# Shaping a nanobody interface with a DUF222 protein

The target is a DUF222 domain-containing protein, or possibly one domain of it. The site combines helices bearing nonpolar side chains with neighbouring loops that offer charges and exposed backbone groups.

Target sequence: MDDSQVWETLGLAQAAYIAATSPAYDQVLTDVADRIQATGSIGKADIGALLFWKRLRADTRWVPRLMTLEEPEVRAVTTNAVKAVTDGSLTVPEAAYAGRGALTPLPGFRTGDALASALLLAAAPERMAVYDRRARAGLMTLGRTLSAAPGRYGRYMALVEELRLLAQRNGHVWSARNVDVALYCLGGPNQLSA

Starting nanobody sequence: EVQLVESGGGLVQAGESLRLSCAASGSIVSKNMVGWYRQPPGKQREGVAAIRSTGETDYAESVKGRFAISKANAKNTVYLQMNSLRPEDTAVYYCKVFKGFRDYWGQGTQVTVSS

Predicted starting complex, target first:
């Protein structure tokens, strides 16, 4: 696809998401983001809220291990992630790589990017985006590939930034979140066909 | 609570400059992305420029080199310096804040550029 076709497809997907989705769906994200802005860290209750928001299973073995940790111990780790993704001296892909890496000490965050990216999105709503299999499928629809090799979230955010700048060139001032909801819509089995 | 007050619009001649201001409540400008949009007569609202909490800026191609977005965190205010204005820049200009995954809009300020 050339850039004109990519933009048209991306714009239609974003508009379809907006038309189909209540702003209330993201109330959990809004509340968590406000607390992170106020505290500079992410606590255990907010990790649970984001697990809920992402519709991930809560009955996994890592959940009791995380909840057994003391709150200050968890916040010390998530403070590093928040600092990384809000550091303006880093590019968005560099911040994403560093923020993702900062979360690895927590139970449940060694592998996989879905929950980790939700934390990073809530910490830096203007810069970060959610990664999941639907977002990856959306990228493939646009002719972009994303390998599972180490550093995947940083490479994902480089692609998100490329698409965000494409939107800007076409007269739309988007956040990274605008890109990820479009990718999510494109990666769904029944999106844009209605 | 997010409150946005735009100012600085008016009638000017082509080639002149204007500076728009968006005053926000609280610490909004230091912590959140702020953008300027415009709605030309009979057209859809379009993005013009944005500044992130980090200070990173983005511009629409049609205004690059002529417009400059900046902010004063201490004044909780974002500015749009518009130079070398053209009749095509005539529009209602809106400030938008992206906070907590919601967009908050000002009421708009009219900019009219006569030839």
């Amino acid at each position: 696809m050339d850039d004109s076709q990519v933009w048209e497809t991306l714009g239609l997907a974003q508009a379809a998401y907006i038309a189909a989705t209540s702003p209330a769906y993201d109330q959990v994200l809004t509340d968590v983001a406000d607390r992170i802005q106020a505290t500079g860290s992410i606590g255990k209750a907010d990790i649970g809220a984001l697990l809920f928001w992402k519709r991930l299973r809560a009955d996994t073995r890592w959940v009791p291990r995380l909840m057994t940790l003391e709150e200050p111990e968890v916040r010390a780790v998530t403070t590093n992630a928040v600092k990384a993704v809000t550091d303006g001296s880093l590019t968005v892909p560099e911040a994403a790589y560093a923020g993702r890496g900062a979360l690895t000490p927590l139970p449940g965050f060694r592998t996989g990017d879905a929950l980790a990216s939700a934390l990073l999105l809530a910490a830096a709503p203007e810069r970060m985006a959610v990664y999941d299999r639907r977002a990856r499928a959306g990228l493939m629809t646009l002719g972009r590939t994303l390998s599972a090799a180490p550093g995947r979230y940083g490479r994902y955010m480089a692609l998100v930034e490329e698409l965000r700048l494409l939107a800007q060139r076409n007269g739309h001032v988007w956040s990274a979140r605008n890109v990820d909801v479009a990718l999510y819509c494109l990666g769904g089995p029944n999106q844009l066909s209605a | 609570e997010v409150q946005l007050v735009e100012s600085g619009g008016g009638l000017v001649q082509a080639g002149e400059s204007l500076r728009l201001s968006c005053a926000a409540s609280g610490s909004i400008v230091s912590k959140n992305m702020v953008g300027w949009y415009r709605q030309p007569p009979g057209k859809q609202r379009e993005g013009v420029a944005a500044i992130r909490s980090t200070g990173e800026t983005d511009y629409a191609e049609s205004v690059k080199g002529r417009f400059a977005i900046s902010k004063a965190n201490a004044k909780n205010t974002v500015y749009l310096q518009m130079n070398s204005l053209r009749p095509e820049d005539t529009a209602v200009y809106y400030c938008k804040v992206f906070k907590g995954f919601r967009d908050y809009w000002g009421q708009g300020t009219q900019v009219t550029v006569s030839s």

All structures and binding effects described here are computed rather than measured. Residues are numbered sequentially along each chain, not by an antibody convention.

In the starting model, the binder's CDR1 and CDR2 loops meet target Glu126, while CDR3 reaches the helices around target Leu29 and Leu121. Each variant is made from, and compared with, the best design so far, called the template.

## CDR2 and the edge of CDR3

Problem: The R52L/G100R variant is claimed to be a better predicted binder than the template. Agree or disagree?

Solution: Disagree; it is predicted to bind far worse. Binder Arg52 forms a salt bridge with target Glu161 and a hydrogen bond to the target's Glu126 backbone, neither of which a leucine side chain can supply. Binder Gly100 bonds through its backbone to target Thr30, where arginine adds considerable bulk. The variant has no reliable modelled placement, and either mutation could be responsible.

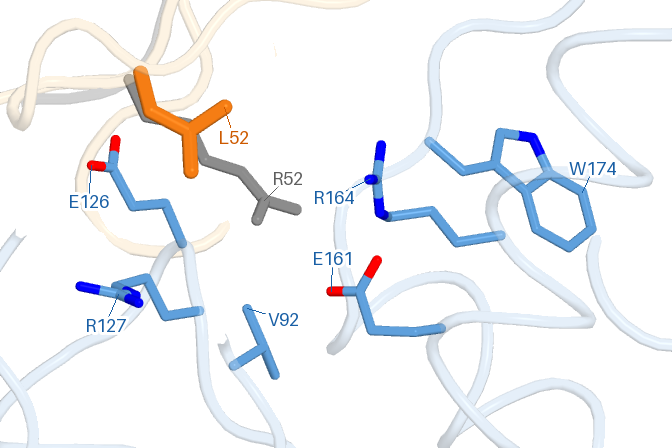
R52L is shown near target Glu126, Glu161 and Arg164, with the old side chain gray, the new one orange and target residues blue. The close-ups each come from a single predicted structure, whose polar contacts are dashed; the text goes by what most predictions agree on, which may be fewer bonds.

Problem: Explain whether the D58Y variant gains or loses predicted affinity compared with the template.

Solution: It gains predicted affinity. Binder Asp58, in CDR2, forms a salt bridge with target Arg164; tyrosine instead lies against target Gln168, Gly171 and Val173. Covering this patch with a ring may be worth more than a charge pair that competes with water. D58Y enters the template.

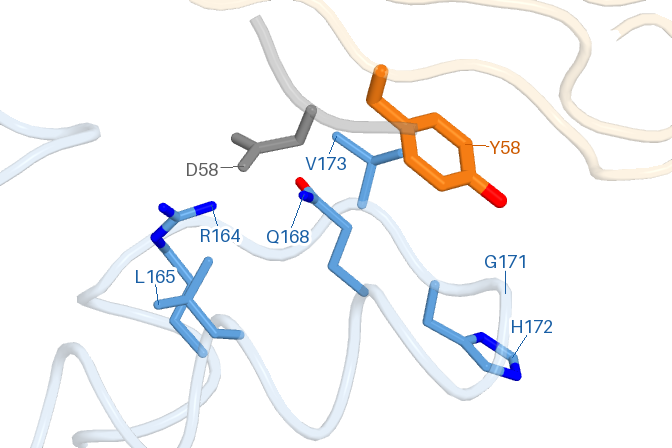
D58Y is shown with target Arg164, Gln168, Gly171 and Val173.

Problem: Would the Y59L/K99Y variant be expected to bind better or worse than the template?

Solution: Better, by prediction. Binder position 59 makes no persistent target contact before or after, and the mutation at CDR3 position 99 gives up a salt bridge to target Asp34 without replacing it. Elsewhere, binder Met33 gains packing against target Glu126 and Ser175, and framework Tyr37 bonds to the target's Val173 backbone, while CDR1 lets go of target Gln37. The benefit may be indirect, since contacts at the mutated positions do not explain it. Both mutations carry forward.

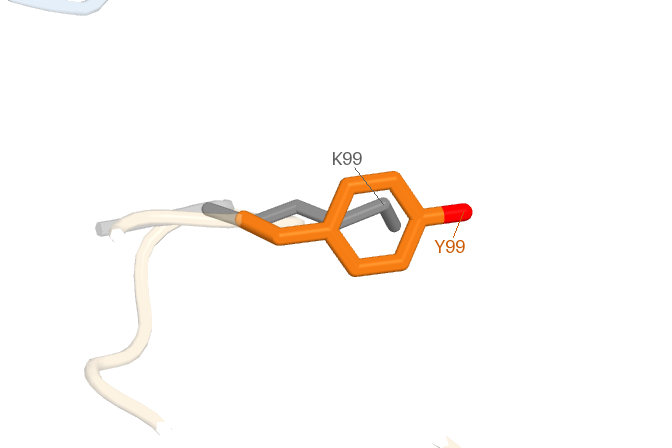
K99Y is shown with the old binder overlaid on the new pose and no target residue near enough to draw.

## The aromatic contacts of CDR3 and CDR2

Problem: Say we engineer F101W into the binder. Gain, loss, or no real change in predicted binding?

Solution: A large predicted loss. Binder Phe101 nestles among target Leu29, Thr30, Ala33, Leu121, Pro125 and Arg177. Tryptophan reaches target Asp26 and hydrogen-bonds to Thr30, but loses Ala33 and Leu121. Binder Phe98 also parts from target Pro125 and Glu126, and binder Asp103 from target Asn178. The larger ring probably fits this pocket poorly and unsettles the rest of CDR3.

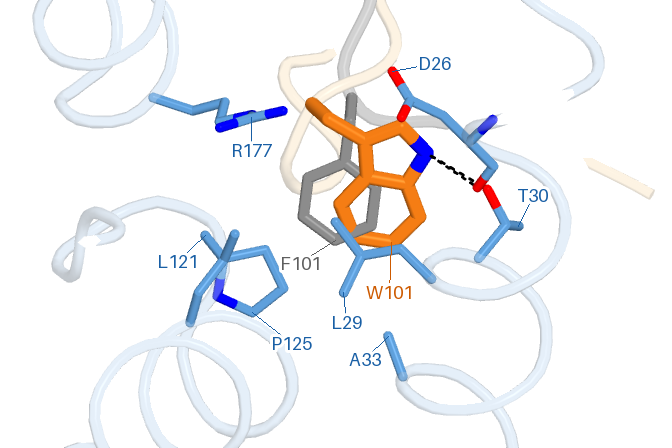
F101W is shown among target Leu29, Thr30, Ala33, Leu121 and Pro125.

Problem: Is the interaction likely to be reinforced by Y58H with F101L?

Solution: No, it is predicted to be severely undermined. Histidine offers a smaller, more polar ring where binder Tyr58 meets target Gln168 and Val173, and leucine removes the flat ring from the pocket beside target Leu121. Both could weaken packing, but the modelled complex is too uncertain to reveal new contacts.

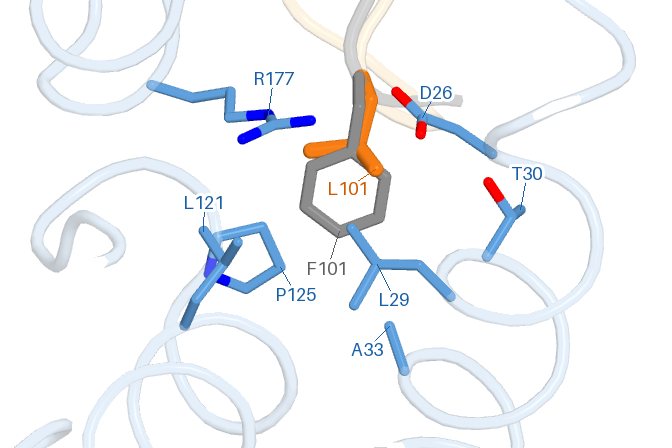
F101L is shown with target Leu29, Ala33, Leu121 and Arg177.

Problem: Make a call on Y58L with F98V: keep, cut, or indifferent?

Solution: Cut; predicted binding worsens greatly. Binder Phe98 spans target Pro125, Glu126, Ser175 and Arg177, a surface that valine is probably too short to cover. The binder also loses its ring beside target Gln168 and Val173. No dependable arrangement emerges, and the two effects cannot be separated.

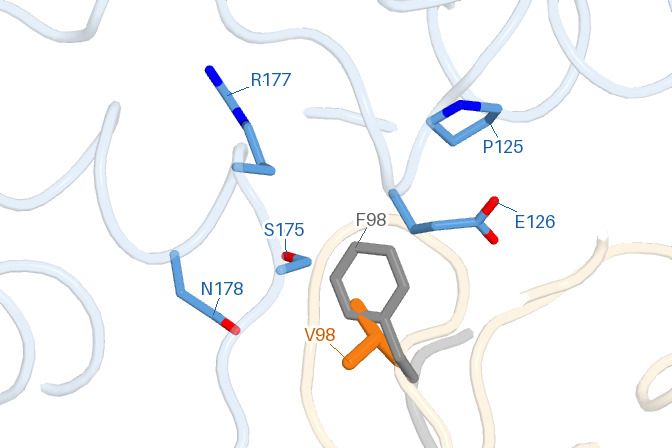
F98V is shown with target Pro125, Glu126, Ser175 and Arg177.

## Around target Thr30 and Val173

Problem: The V29S/G100N variant is claimed to be a better predicted binder than the template. Agree or disagree?

Solution: Agree; it is predicted to bind better. Binder Gly100 only grazes target Thr30, whereas asparagine rests against it. CDR1 position 29 has no lasting target contact in either form. Elsewhere, binder Arg52 gains a salt bridge to target Glu126 and its CDR2 neighbours gain packing, although binder Met33 loses its backbone bond to that glutamate. Filling space beside target Thr30 plausibly helps, but neither mutation is tested alone. Both join the template.

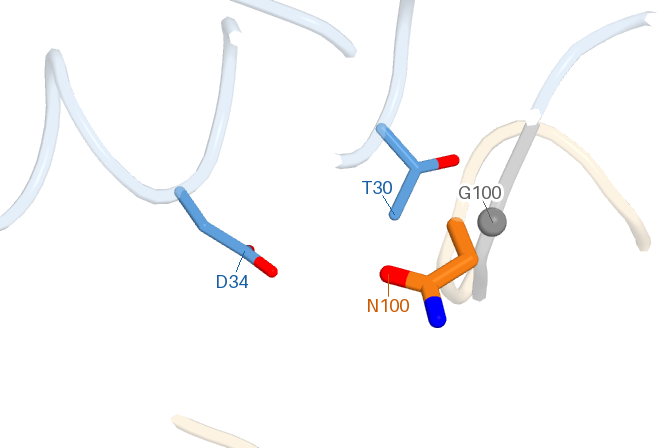
G100N is shown beside target Thr30 and Asp34.

Problem: Explain whether the A50G variant gains or loses predicted affinity compared with the template.

Solution: It loses predicted affinity. The methyl group of binder Ala50, in CDR2, sits against target Val173, which glycine hardly reaches. Binder Arg52 also loses its salt bridge to target Glu126 and its bond to the target's Trp174 backbone. Removing the methyl probably leaves a gap and may loosen CDR2.

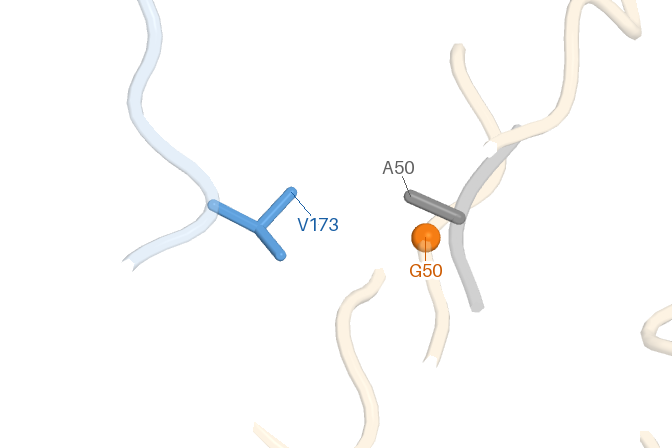
A50G is shown next to target Val173.

## The target's Glu126 loop and neighbouring helices

Problem: Would the S53D/R102K variant be expected to bind better or worse than the template?

Solution: Far worse, by prediction. The hydroxyl of binder Ser53 hydrogen-bonds to target Glu126; aspartate keeps the backbone bond but replaces that donor with a like charge. Binder Arg102 lies against target Ile18 and Pro23 and bonds to the Thr21 backbone, while lysine holds none of these contacts. Both repulsion and the loss of arginine's broad, flat end group may contribute.

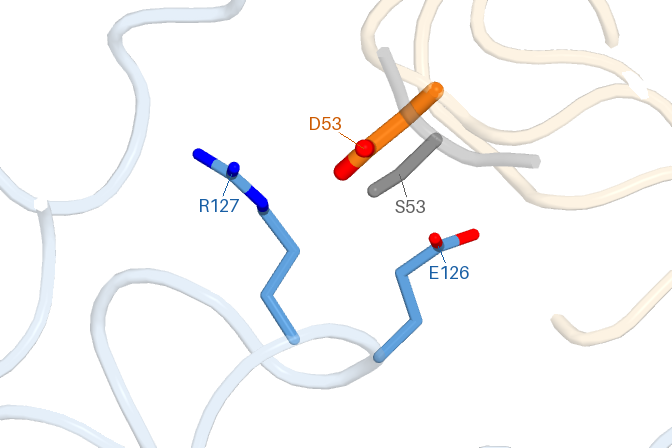
S53D is shown beside target Glu126 and Arg127.

Problem: Say we introduce Y58L and F98A. Gain, loss, or no real change in predicted binding?

Solution: A large predicted loss. Alanine leaves only a methyl where binder Phe98 covers target Pro125 and its surroundings, and leucine again replaces the ring facing target Val173. The binder cannot be placed with confidence. Lost aromatic packing is a reasonable inference, though each position's share is unknown.

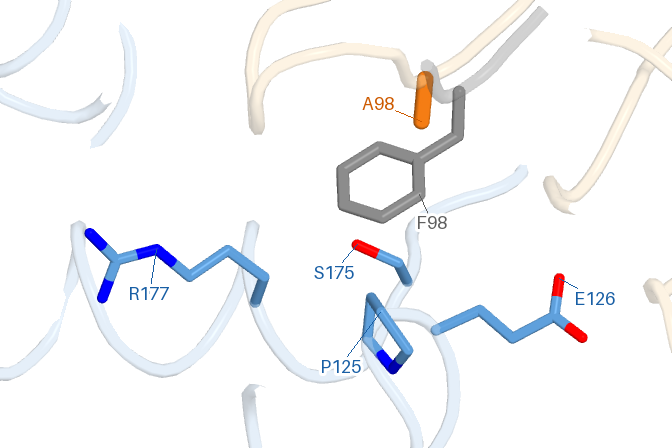
F98A is shown with target Pro125, Glu126, Ser175 and Arg177.

Problem: Is the interaction likely to be reinforced by M33E with R102K?

Solution: No, it is predicted to be greatly weakened. Binder Met33, in CDR1, lays a neutral side chain against target Glu126 and Ser175. Glutamate loses the serine contact and puts negative charge beside target Glu126. Binder Lys102 again fails to hold the patch around target Pro23, suggesting that positive charge alone is insufficient there. Either mutation could be costly.

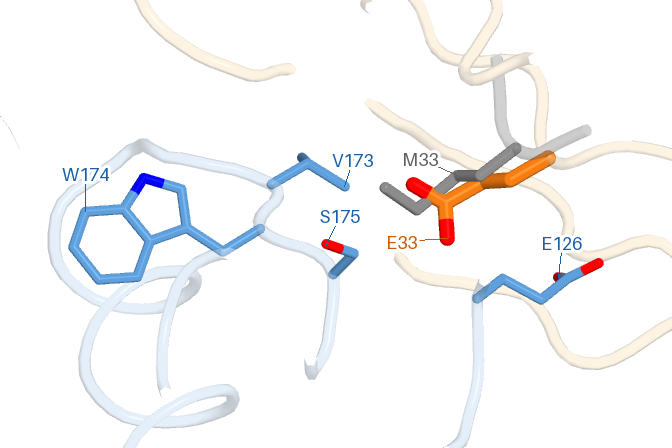
M33E is shown with target Glu126, Trp174 and Ser175.

Problem: Make a call on F101Y: keep, cut, or indifferent?

Solution: Cut; predicted binding falls sharply. Tyrosine retains most contacts of binder Phe101 but loses target Ala33, while binder Phe98 loses target Pro125. These modest shifts do not fully explain so large a drop. The added hydroxyl may crowd the pocket or be buried without a partner.

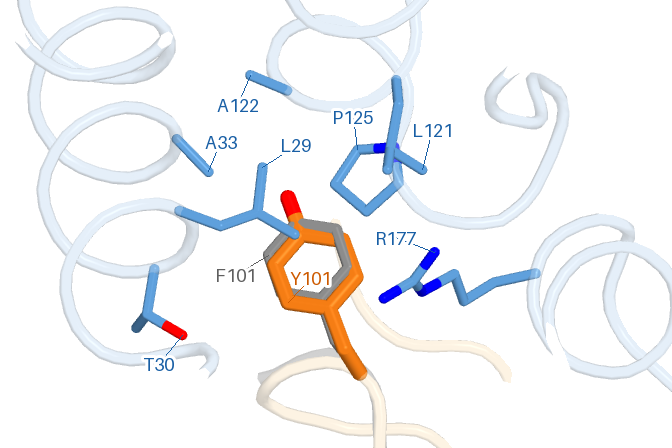
F101Y is shown among target Leu29, Ala33, Leu121, Ala122 and Pro125.

Problem: The M33E/S53T variant is claimed to be a better predicted binder than the template. Agree or disagree?

Solution: Disagree; it is predicted to bind far worse. Binder Thr53 preserves serine's hydrogen bonds and packing with target Glu126. Binder Glu33 again replaces neutral methionine with a like charge beside that residue, making repulsion the more plausible cause, although this pair alone cannot establish it.

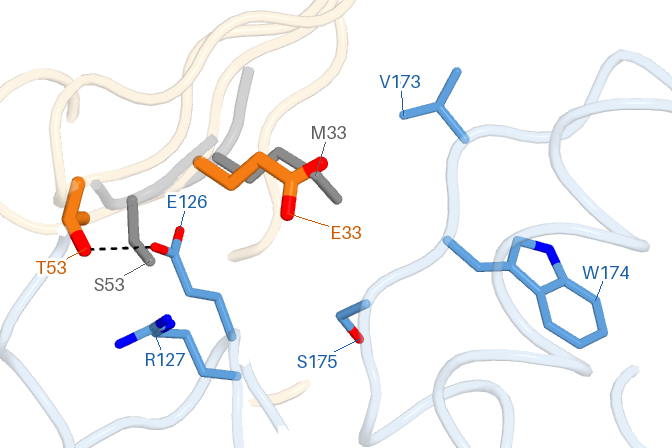
M33E and S53T are shown around target Glu126, Arg127 and Ser175.

Problem: Explain whether the S53N/R102F variant gains or loses predicted affinity compared with the template.

Solution: It loses a great deal of predicted affinity. Binder Asn53 gives up serine's hold on target Glu126. Binder Phe102 still touches target Pro23, but lacks arginine's contacts with target Ile18 and the Thr21 backbone. A new hydrogen bond from binder Asn100 to target Asp34 apparently cannot offset the losses in both loops.

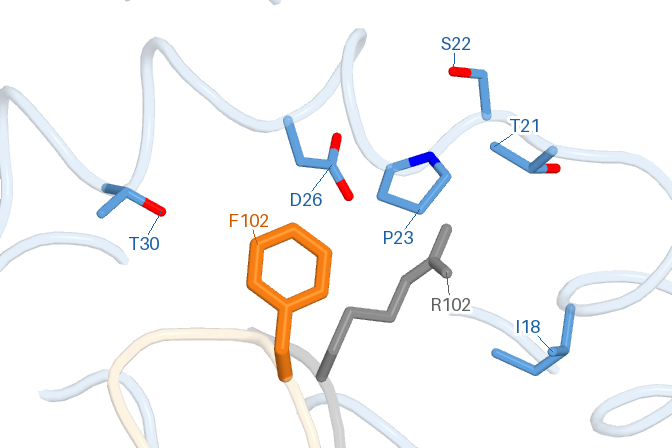
R102F is shown near target Ile18, Thr21 and Pro23.

Problem: Would the F98V/D103T variant be expected to bind better or worse than the template?

Solution: Far worse, by prediction. The mutations remove the binder's Phe98 ring from beside target Pro125 and replace binder Asp103, which hydrogen-bonds to target Asn178. Both may help seat CDR3, but no trustworthy model of the complex shows what their replacements do.

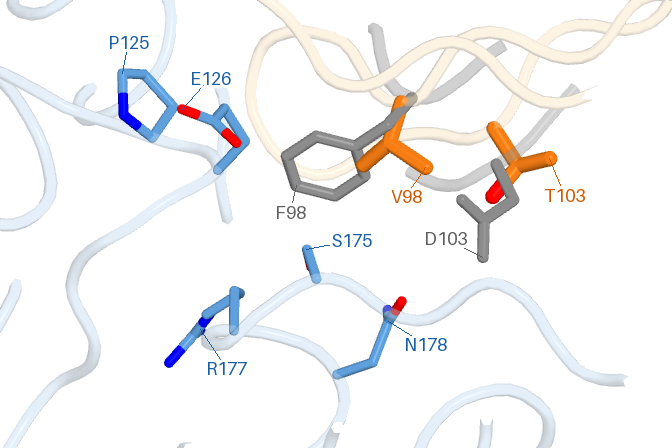
F98V and D103T are shown with target Pro125, Ser175, Arg177 and Asn178.

Problem: Say we introduce S53T alone. Gain, loss, or no real change in predicted binding?

Solution: No real change is predicted, and the template keeps serine. Threonine also carries a hydroxyl and makes the same contacts with target Glu126. Its tolerance here points to M33E as the main liability in the M33E/S53T variant.

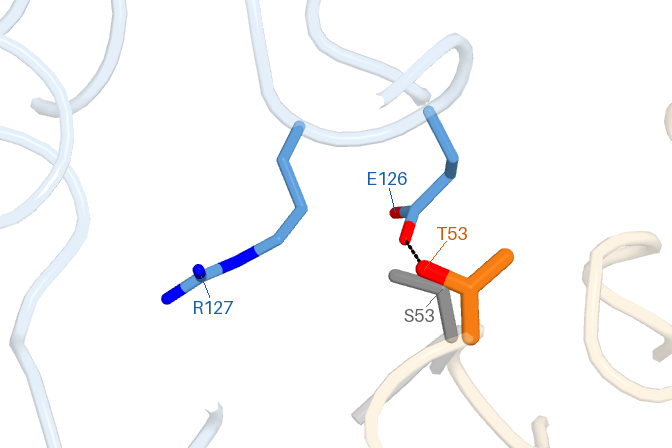
S53T is shown beside target Glu126 and Arg127.

## The whole interface

The best design carries V29S, D58Y, Y59L, K99Y and G100N. It is predicted to bind far better than the starting nanobody, with a confidently modelled interface.

Final sequence: EVQLVESGGGLVQAGESLRLSCAASGSISSKNMVGWYRQPPGKQREGVAAIRSTGETYLAESVKGRFAISKANAKNTVYLQMNSLRPEDTAVYYCKVFYNFRDYWGQGTQVTVSS

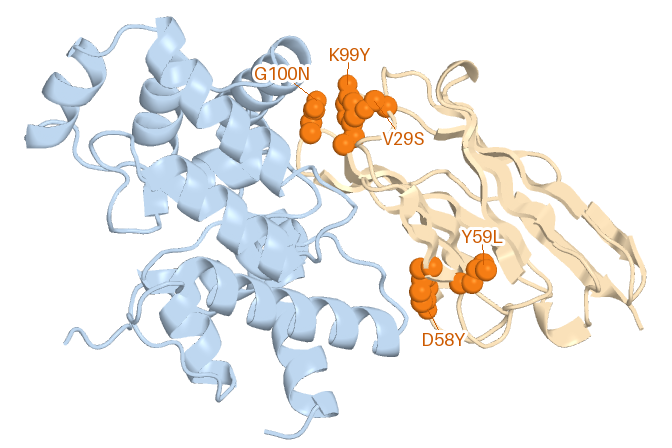
The final complex is shown with the target pale blue, the binder pale orange and side chains that differ from the start as orange spheres.

In CDR3, the predictions favor phenylalanine at position 101, in the pocket lined by target Leu29, Ala33 and Leu121; tyrosine and tryptophan each fare much worse. On evidence from paired mutations only, they also favor the binder's aromatic Phe98, small polar Asn100, and hydrogen-bonding Arg102 and Asp103.

Around target Glu126, the predictions favor a binder with neutral Met33, positive Arg52 and a small hydroxyl side chain, serine or threonine, at position 53, though Arg52 is never varied alone. At target Val173, they favor packing from the binder's Ala50 methyl and Tyr58 ring. They weigh against placing acids beside target Glu126, enlarging binder Phe101, or trimming the side chains that cover target Pro125 and Val173.